The target is a nucleotidyltransferase family protein from a Chlorobiota bacterium, and the stretch used here may be one domain of it: MPVFDLLKRITGIFKSLNIPYMLSGSMAMNFYSVTRATRDIDIVVHIQEKNIENFISNLNDFYFNKETIKKEIRKKGMFNIIDFKSGFKVDIIILKDTDYFLQAFKNKKISNELGYEIYVISLEDLILSKILWIQQLQSEKQKEDIKMLLNSDNIDIQYINKWINNLNLNTFGLI
The starting binder is a minibinder of 68 residues: NLFDKLSPEGKKAFKKQVRKYIDGEFDPKNKKQLDKLFEKFGVTDEEDQKIFKKAVERFLKNYDEYSQ

Predicted starting complex, target first:
């Protein structure tokens, strides 16, 4: 599967450079018994300005804009890189320095389900990430994803409700 | 993986074409532009050129589908 080969290659780069990261987005749902056929890879990373040149030097197999990468890392934004082998896009999201995003990053899980170590957003924070998304753009697909994730066993609903309240999120009746 | 089958010069040409396409500076159906690219990068082997065209087609399909 080309997208899983790409996932292994990009997480391998972050691991080799000691750049902390976690897989997020629809791809992460596959780690919680919710199968999603997606070409989208979304990765949250904690990268410092001093590591930008070393990171870029490891992107030989990707199309990128160097100045965009530098700018977005400095402002804690996001950018994409495009895999020359597949044409698939990897969205790289820089860890924001806010209480929620720092907590979600601390909660990341280690999985070996793919035959190698990969850091993945927690189930609860994956749910919260999709709730955050629908604040900006309502999507029936995102709402369906939230419903499916909420059917999982052993959800820490108190944690989810805490952040819904702290962030004043509209759940649109899903919770 | 079609990209991995390319010669070193084919890979360099591929990356150049892709950059220009994304920047709006390259028409992948323009045979003259493609011939000039092959000449510039020394992509002279017919099999390498055949693999190149297939690799570009696959890349652009995936890239354009996502950009919709």
């Amino acid at each position: 599967m080309p997208v899983f080969d790409l996932l292994k290659r990009i997480t391998g780069i972050f691991k080799s450079l000691n750049i902390p990261y976690m897989l997020s987005g629809s791809m992460a749902m596959n780690f919680y018994s919710v199968t999603r056929a997606t070409r989208d890879i979304d990765i949250v990373v904690h990268i410092q300005e001093k590591n930008i040149e070393n990171f870029i030097s490891n992107l030989n197999d990707f199309y990128f804009n160097k100045e965009t990468i530098k700018k977005e890392i400095r402002k804690k934004g996001m950018f994409n890189i495009i895999d020359f082998k597949s044409g698939f896009k990897v969205d790289i999201i820089i860890l924001k320095d806010t209480d929620y995003f720092l907590q979600a990053f601390k909660n990341k899980k280690i999985s070996n389900e793919l035959g190698y170590e990969i850091y993945v957003i927690s189930l609860e924070d994956l749910i919260l990430s999709k709730i955050l998304w629908i604040q900006q753009l309502q999507s029936e697909k995102q709402k369906e994803d939230i419903k499916m994730l909420l059917n999982s066993d052993n959800i820490d609903i108190q944690y989810i409700n805490k952040w819904i309240n702290n962030l004043n999120l509209n759940t649109f009746g899903l919770i | 993986n079609l990209f991995d089958k390319l010669s070193p010069e084919g890979k360099k040409a591929f990356k150049k074409q892709v950059r220009k396409y994304i920047d709006g500076e390259f028409d992948p159906k323009n045979k003259k532009q493609l011939d000039k690219l092959f000449e510039k990068f020394g992509v002279t082997d017919e099999e390498d050129q055949k693999i190149f065209k297939k690799a570009v087609e696959r890349f652009l399909k995936n890239y354009d589908e996502y950009s919709q």

The binder sits on a small patch of the target made of strand residues I82, D83, G87, F88 and K89 and loop residues R39, D40, N60, D61, Y63, F84, K85 and S86. The patch is mixed in character. F84, Y63, I82 and F88 offer greasy or aromatic surface, K85, K89 and R39 bring positive charge, and D40 and D61 bring negative charge. The binder meets it with its N-terminal loop, its first helix and its third helix. In the loop, F3 lies against F84 and K85, and D4 forms a salt bridge with K85. In helix 1, F14, K15 and V18 rest on F84, while R19 and I22 rest on Y63. In helix 3, F59 covers I82, F84 and G87, N62 hydrogen-bonds to R39 and to the backbone of S86, E65 forms a salt bridge with R39, and Y66 lies against D40 and K89.

Every structure here is modelled and every verdict on binding is a prediction drawn from the modelled interface; nothing has been measured. Each design below edits the best one so far, called the baseline.

The first design carries I22V and E65P. In the starting binder, I22 on helix 1 rests against the target's Y63, and E65 on helix 3 pairs its negative charge with R39. Against the running best, the I22V and E65P variant loses on predicted affinity, so the starting binder remains the baseline. The model gives no reliable placement for either new side chain. Valine is smaller than isoleucine and offers Y63 less greasy surface, which may contribute, but the two edits cannot be separated here.

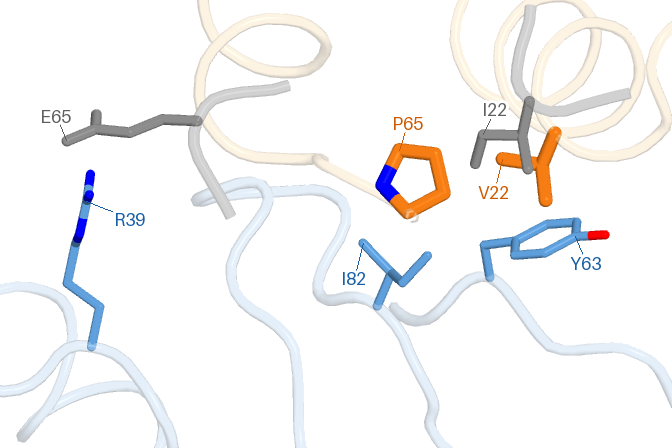
I22V and E65P, with the old side chains in gray, the new ones in orange and target residues R39, Y63 and I82 in blue. Here and below, any dashes link polar atoms that lie close in one sampled model; the text counts only contacts that most of the models share.

The next design pairs N1S with F3Y, both in the N-terminal loop. N1 lies against the target's K85, and F3 covers F84 and K85. According to the prediction, N1S and F3Y together make the binder better at holding the target, and both are carried forward. S1 now only grazes K85. Y3 keeps the contact with F84 and K85 and adds a hydrogen bond to D61. The likely reason is tyrosine's hydroxyl, which gives an aromatic ring a polar group that phenylalanine lacks.

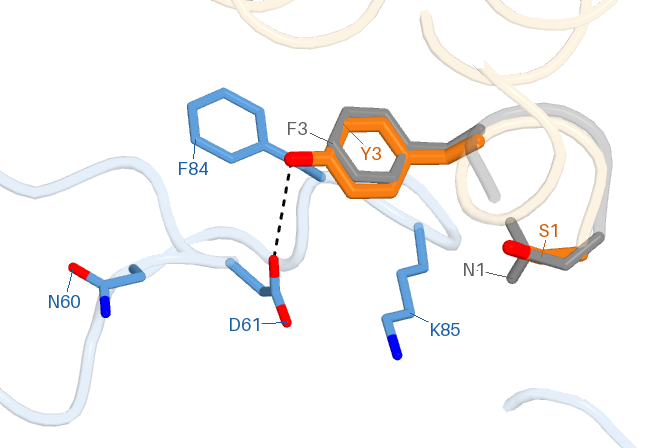
F3Y and N1S beside target residues N60, D61, F84 and K85.

The third design carries V18N and N62D. V18 on helix 1 rests on the target's F84. N62 on helix 3 hydrogen-bonds to the backbone of S86 and lies against G87 and F88. There is reason to expect that V18N and N62D make binding to the target much weaker, and the baseline stands. Neither new residue settles into a trustworthy position in the model. One plausible cause is that asparagine at 18 sets a polar group against an aromatic ring, where valine had offered a greasy surface.

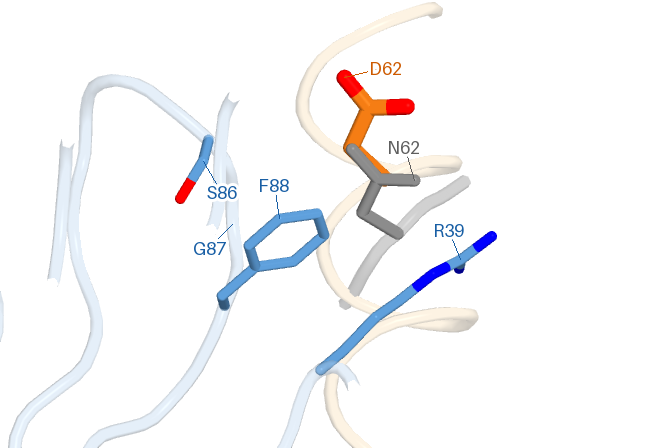
N62D, laid onto the earlier design's pose, near target residues R39, S86, G87 and F88.

The following design makes three edits: S1W, F14M and Y66T. In the baseline, S1 only grazes K85, F14 lies on F84, and Y66, near the end of helix 3, lies against R39. Against the running best, the S1W, F14M and Y66T variant loses heavily on predicted affinity, and none of the three is kept. The model cannot place the new side chains with confidence. Two of the edits remove an aromatic ring from a contact with the target, which may be part of the cause, though the design doesn't show how much each edit matters.

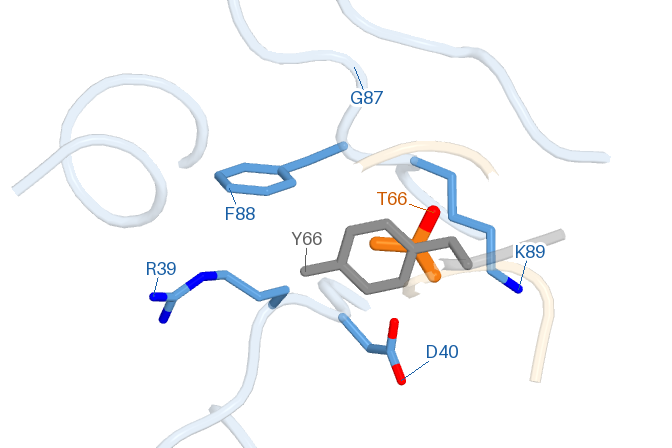
Y66T near target residues R39, D40, G87, F88 and K89.

Helix 3 changes twice in the next design, with F59Q and Y66F. F59 covers I82, F84 and G87 of the target, and Y66 again lies against R39. According to the prediction, F59Q and Y66F make the binder far worse at holding the target, so the baseline is unchanged. No dependable contacts can be read for Q59 or F66. Glutamine puts a polar amide where a large aromatic ring had covered a mostly greasy surface, a likely contributor, but Y66F may share the blame.

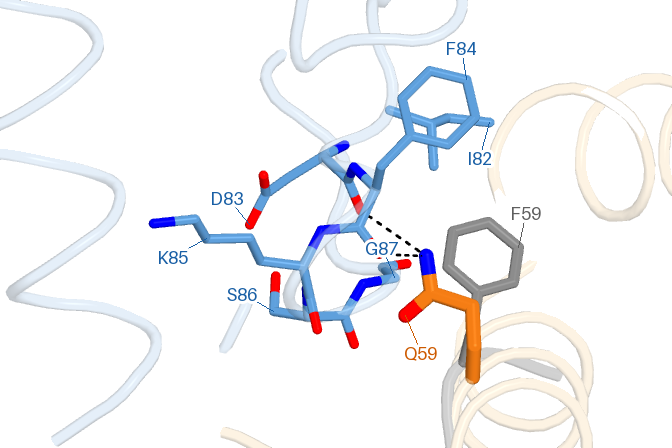
F59Q near target residues I82, D83, F84, K85, S86 and G87.

Now a single edit, I22Q. I22 lies against the target's Y63, and with nothing else altered, any change in the prediction belongs to this position. There is reason to expect that I22Q makes binding to the target much weaker, and I22 stays. The model does not fix Q22 in a reliable position. The probable reason is polarity: glutamine is about as long as isoleucine, but it replaces a greasy surface with an amide.

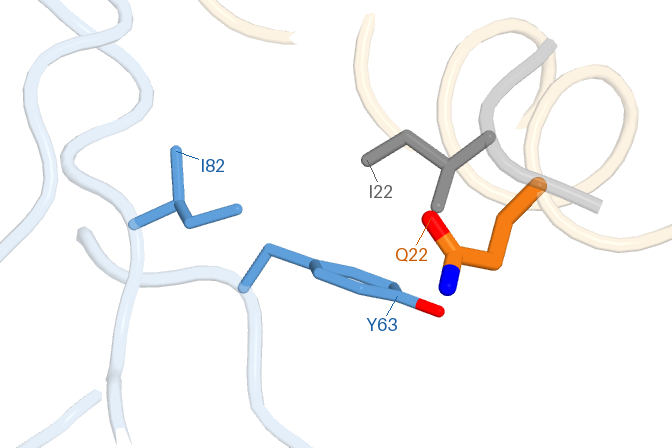
I22Q beside target residues Y63 and I82.

The next design combines D23E on helix 1 with R58I on helix 3. In the baseline, D23 scarcely reaches Y63 of the target, and R58 has no steady contact with it. Against the running best, the D23E and R58I variant wins on predicted affinity, and both edits join the baseline. E23 now hydrogen-bonds to Y63, while I58 has only a slight contact with S86. Glutamate keeps aspartate's negative charge on a longer side chain, which may help it reach Y63. The share owed to R58I is unknown.

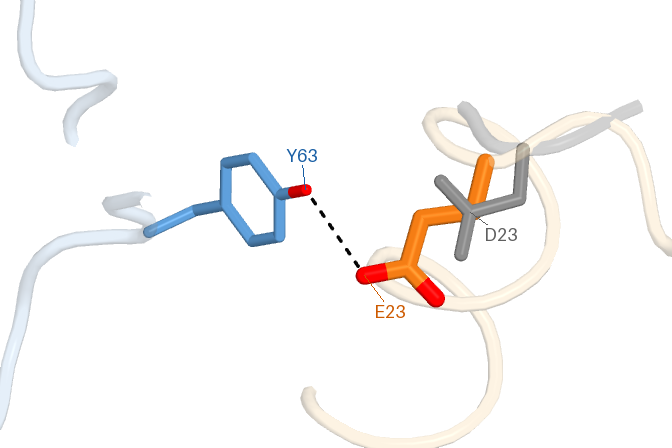
D23E beside target residue Y63.

I22V and E65P now return as a pair, this time on the improved baseline. As before, I22 lies against Y63, and E65 forms a salt bridge with R39. According to the prediction, I22V and E65P again make the binder worse at holding the target, and they are set aside. This time the model shows the details. V22 still rests on Y63, but P65 has lost the salt bridge and merely brushes K89. The backbone of S67 gains a hydrogen bond to K89, while Y66 no longer lies against R39. The weakened hold on R39 is a reasonable suspect.

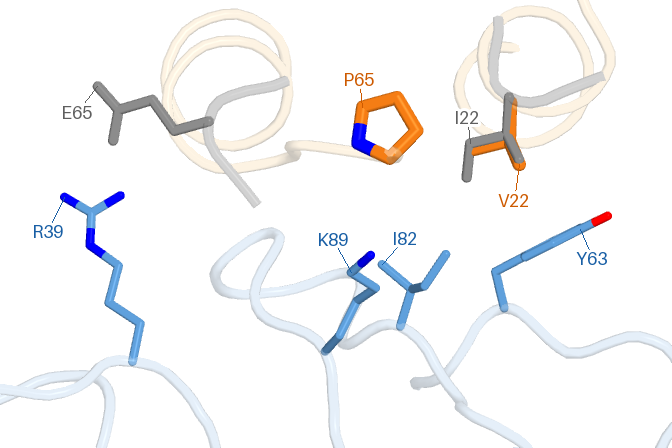
I22V and E65P near target residues R39, Y63, I82 and K89.

The next design carries S1V and N62Q. S1 only grazes K85, and N62 hydrogen-bonds to the backbone of S86 while lying against G87 and F88. There is reason to expect that S1V and N62Q make binding to the target weaker, so both positions keep their baseline residues. V1 does rest more firmly on K85. Q62, however, keeps only its contact with F88, losing both the hydrogen bond to S86 and the contact with G87. Glutamine has the same amide as asparagine on a longer side chain, and that extra length probably suits this spot less well.

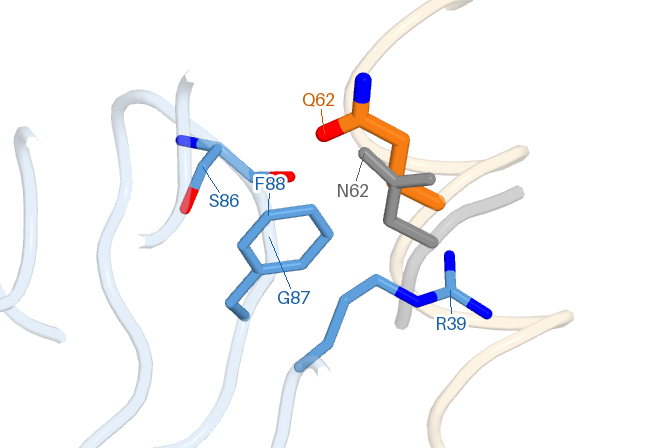
N62Q near target residues R39, S86, G87 and F88.

Helix 1 is edited twice in the design that follows, with K15W and E23L. K15 hydrogen-bonds to the backbone of N60 and lies along F84, and E23 hydrogen-bonds to Y63. Against the running best, the K15W and E23L variant loses on predicted affinity by a wide margin, and the baseline holds. The model offers no firm placement for W15 or L23. Leucine's side chain cannot form a hydrogen bond, so the link from position 23 to Y63 cannot survive in that form. The bulky tryptophan may also do harm, and the pair does not say which matters more.

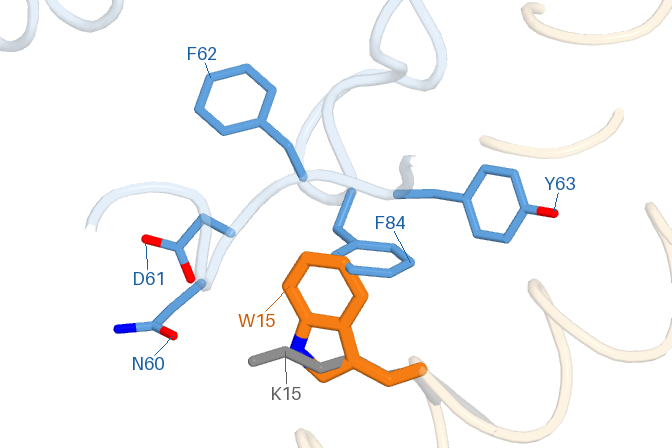
K15W, laid onto the earlier design's pose, near target residues N60, D61, F62, Y63 and F84.

Three edits come together next: R19W, E23M and N62I. R19 rests on Y63, E23 hydrogen-bonds to the same Y63, and N62 hydrogen-bonds to the backbone of S86 beside G87 and F88. According to the prediction, R19W, E23M and N62I make the binder far worse at holding the target, and none is adopted. All three new side chains lack a settled pose. Isoleucine, like leucine, has no side-chain group that can hydrogen-bond, so the loss of the link to S86 may be one cause among several.

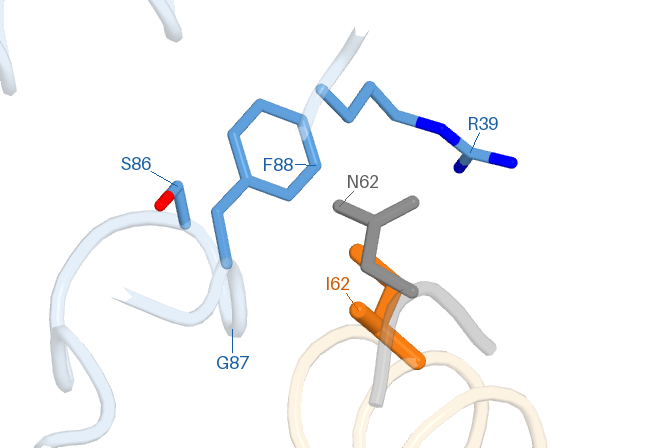
N62I near target residues R39, S86, G87 and F88.

The next design moves away from the contact surface with K54Q and V56L, both on helix 3. Neither K54 nor V56 has a steady contact with the target. There is reason to expect that K54Q and V56L together make binding to the target stronger, and both are carried forward. Q54 and L56 make no steady contact either, so the modelled contacts do not explain the gain.

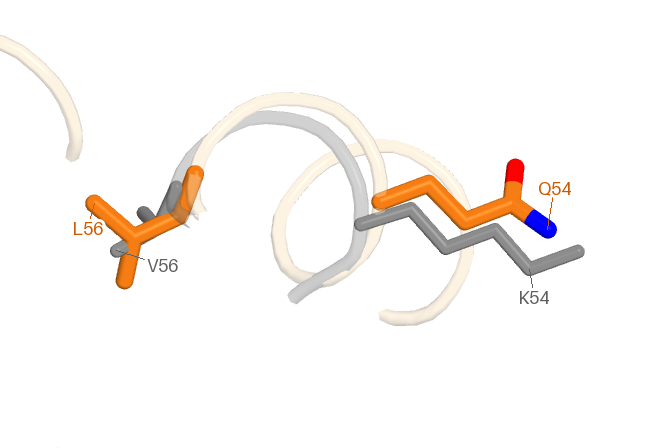
K54Q and V56L on helix 3, with no target residue close enough to be drawn.

K29R is tested alone. K29 sits in a loop of the binder and has no steady contact with the target. Against the running best, the K29R variant wins on predicted affinity, and R29 enters the baseline. R29 does not touch the target steadily either, and the positive charge is kept, so the contacts leave this result unexplained.

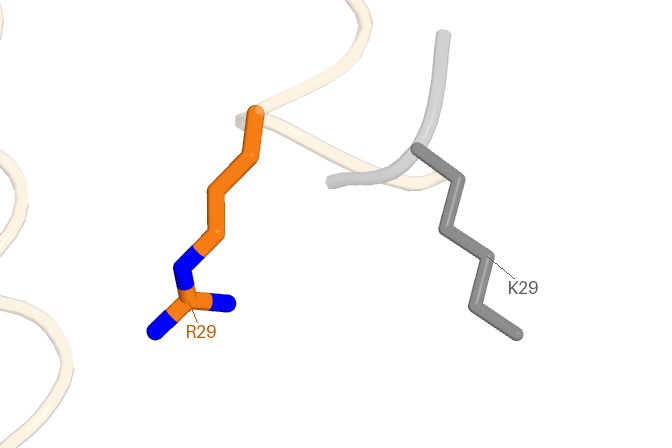
K29R, with the old binder laid onto the new pose and no target residue close enough to be drawn.

The next design makes three edits near the end of helix 3: D64E, E65P and S67N. E65 holds its salt bridge with R39, while D64 and S67 have no steady contact with the target. According to the prediction, D64E, E65P and S67N together make the binder better at holding the target, and all three are carried forward. P65 gives up the salt bridge and only grazes R39, and E64 and N67 remain without steady contacts. Meanwhile the neighboring Y66 gains a hydrogen bond to D40, which may help to offset the lost charge pair. E65P also appears in two designs predicted to be weaker, each time with I22V, so its effect seems to depend on its company.

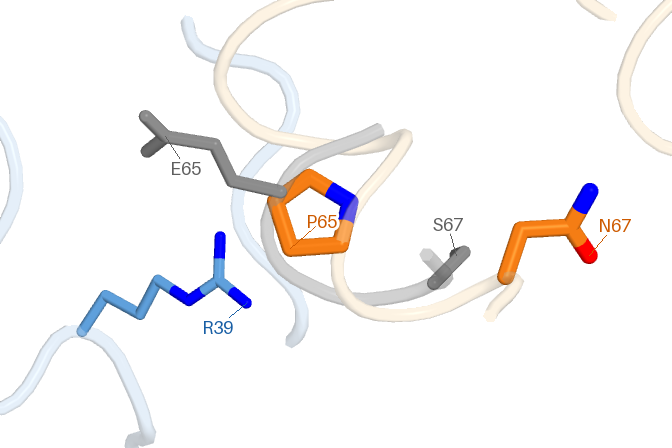
E65P and S67N near target residue R39.

K5R is another single edit, in the N-terminal loop. K5 has no steady contact with the target. There is reason to expect that K5R makes binding to the target neither stronger nor weaker, and the baseline keeps K5. R5 makes no steady contact, though R19 loses its contact with F84 in this model. An even result is plausible for a swap that preserves the positive charge away from the target.

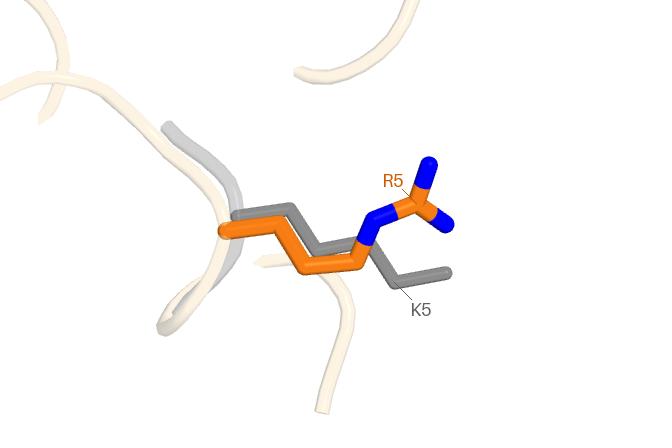
K5R in the N-terminal loop, with no target residue close enough to be drawn.

The next design carries Y3F, F14Y and E23D. Y3 hydrogen-bonds to D61 and covers F84 and K85, F14 lies on F84, and E23 hydrogen-bonds to Y63. Against the running best, the Y3F, F14Y and E23D variant loses on predicted affinity, and the baseline stands. F3 keeps only its contact with K85. Y14 stays on F84 and adds a hydrogen bond to its backbone, D23 keeps the hydrogen bond to Y63, and K15 gains a salt bridge with D61. Those gains do not rescue the design. Phenylalanine has no hydroxyl with which to keep the bond to D61, and that loss is a likely contributor.

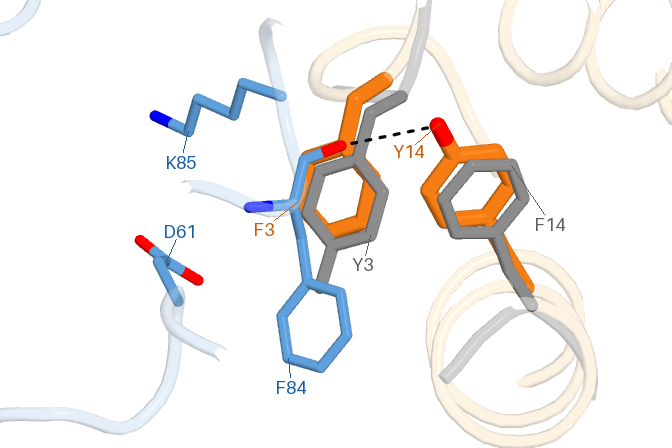
Y3F and F14Y near target residues D61, F84 and K85.

The best design overall is therefore the one that carries N1S, F3Y, D23E, K29R, K54Q, V56L, R58I, D64E, E65P and S67N, and it is predicted to bind far better than the starting binder: SLYDKLSPEGKKAFKKQVRKYIEGEFDPRNKKQLDKLFEKFGVTDEEDQKIFKQALEIFLKNYEPYNQ

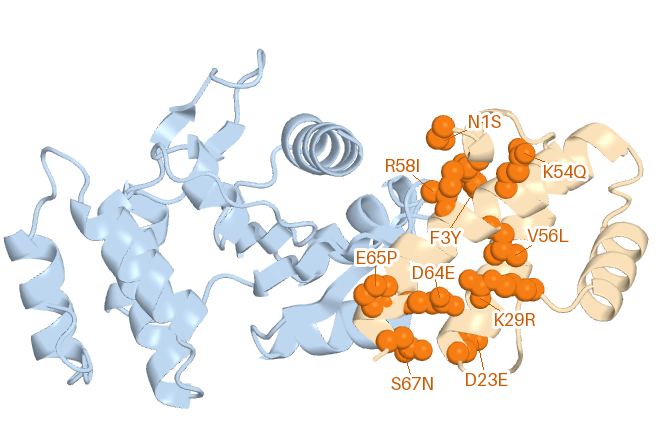
The whole final complex, with the target in pale blue, the binder in pale orange and the side chains that differ from the start as orange spheres.

Taken together, the predictions favor a binder that meets the greasy center of this site with greasy side chains and its rim with well-placed polar groups. The clearest lesson is at position 22, facing Y63 and I82. Glutamine alone costs a great deal there, so a greasy residue is favored, and isoleucine looks safer than valine, which was tried only alongside E65P. F59, over I82, F84 and G87, and V18, on F84, also appear to need greasy side chains, although their polar replacements came with other edits.

Position 3 favors tyrosine, whose ring covers F84 and K85 while its hydroxyl reaches D61. At position 14, phenylalanine on F84 remains the preferred choice, with methionine and tyrosine tested only in company. Position 62 favors asparagine, since aspartate, glutamine and isoleucine all appear in weaker designs. Position 23 favors an acidic side chain that can hydrogen-bond to Y63, with glutamate the best supported. K15 and R19 are best left as they are, and so is Y66, whose ring and hydroxyl serve R39, D40, F88 and K89. D4, paired with K85, was never varied, so its value is inferred from its contact alone.

What to avoid is a polar group against the greasy center, or a greasy one where a hydrogen bond is needed. The salt bridge from position 65 to R39 seems dispensable in the right setting. Finally, edits that never touch the target, such as K29R, can still shift the prediction for reasons the contacts do not reveal, so they deserve testing but not a confident explanation.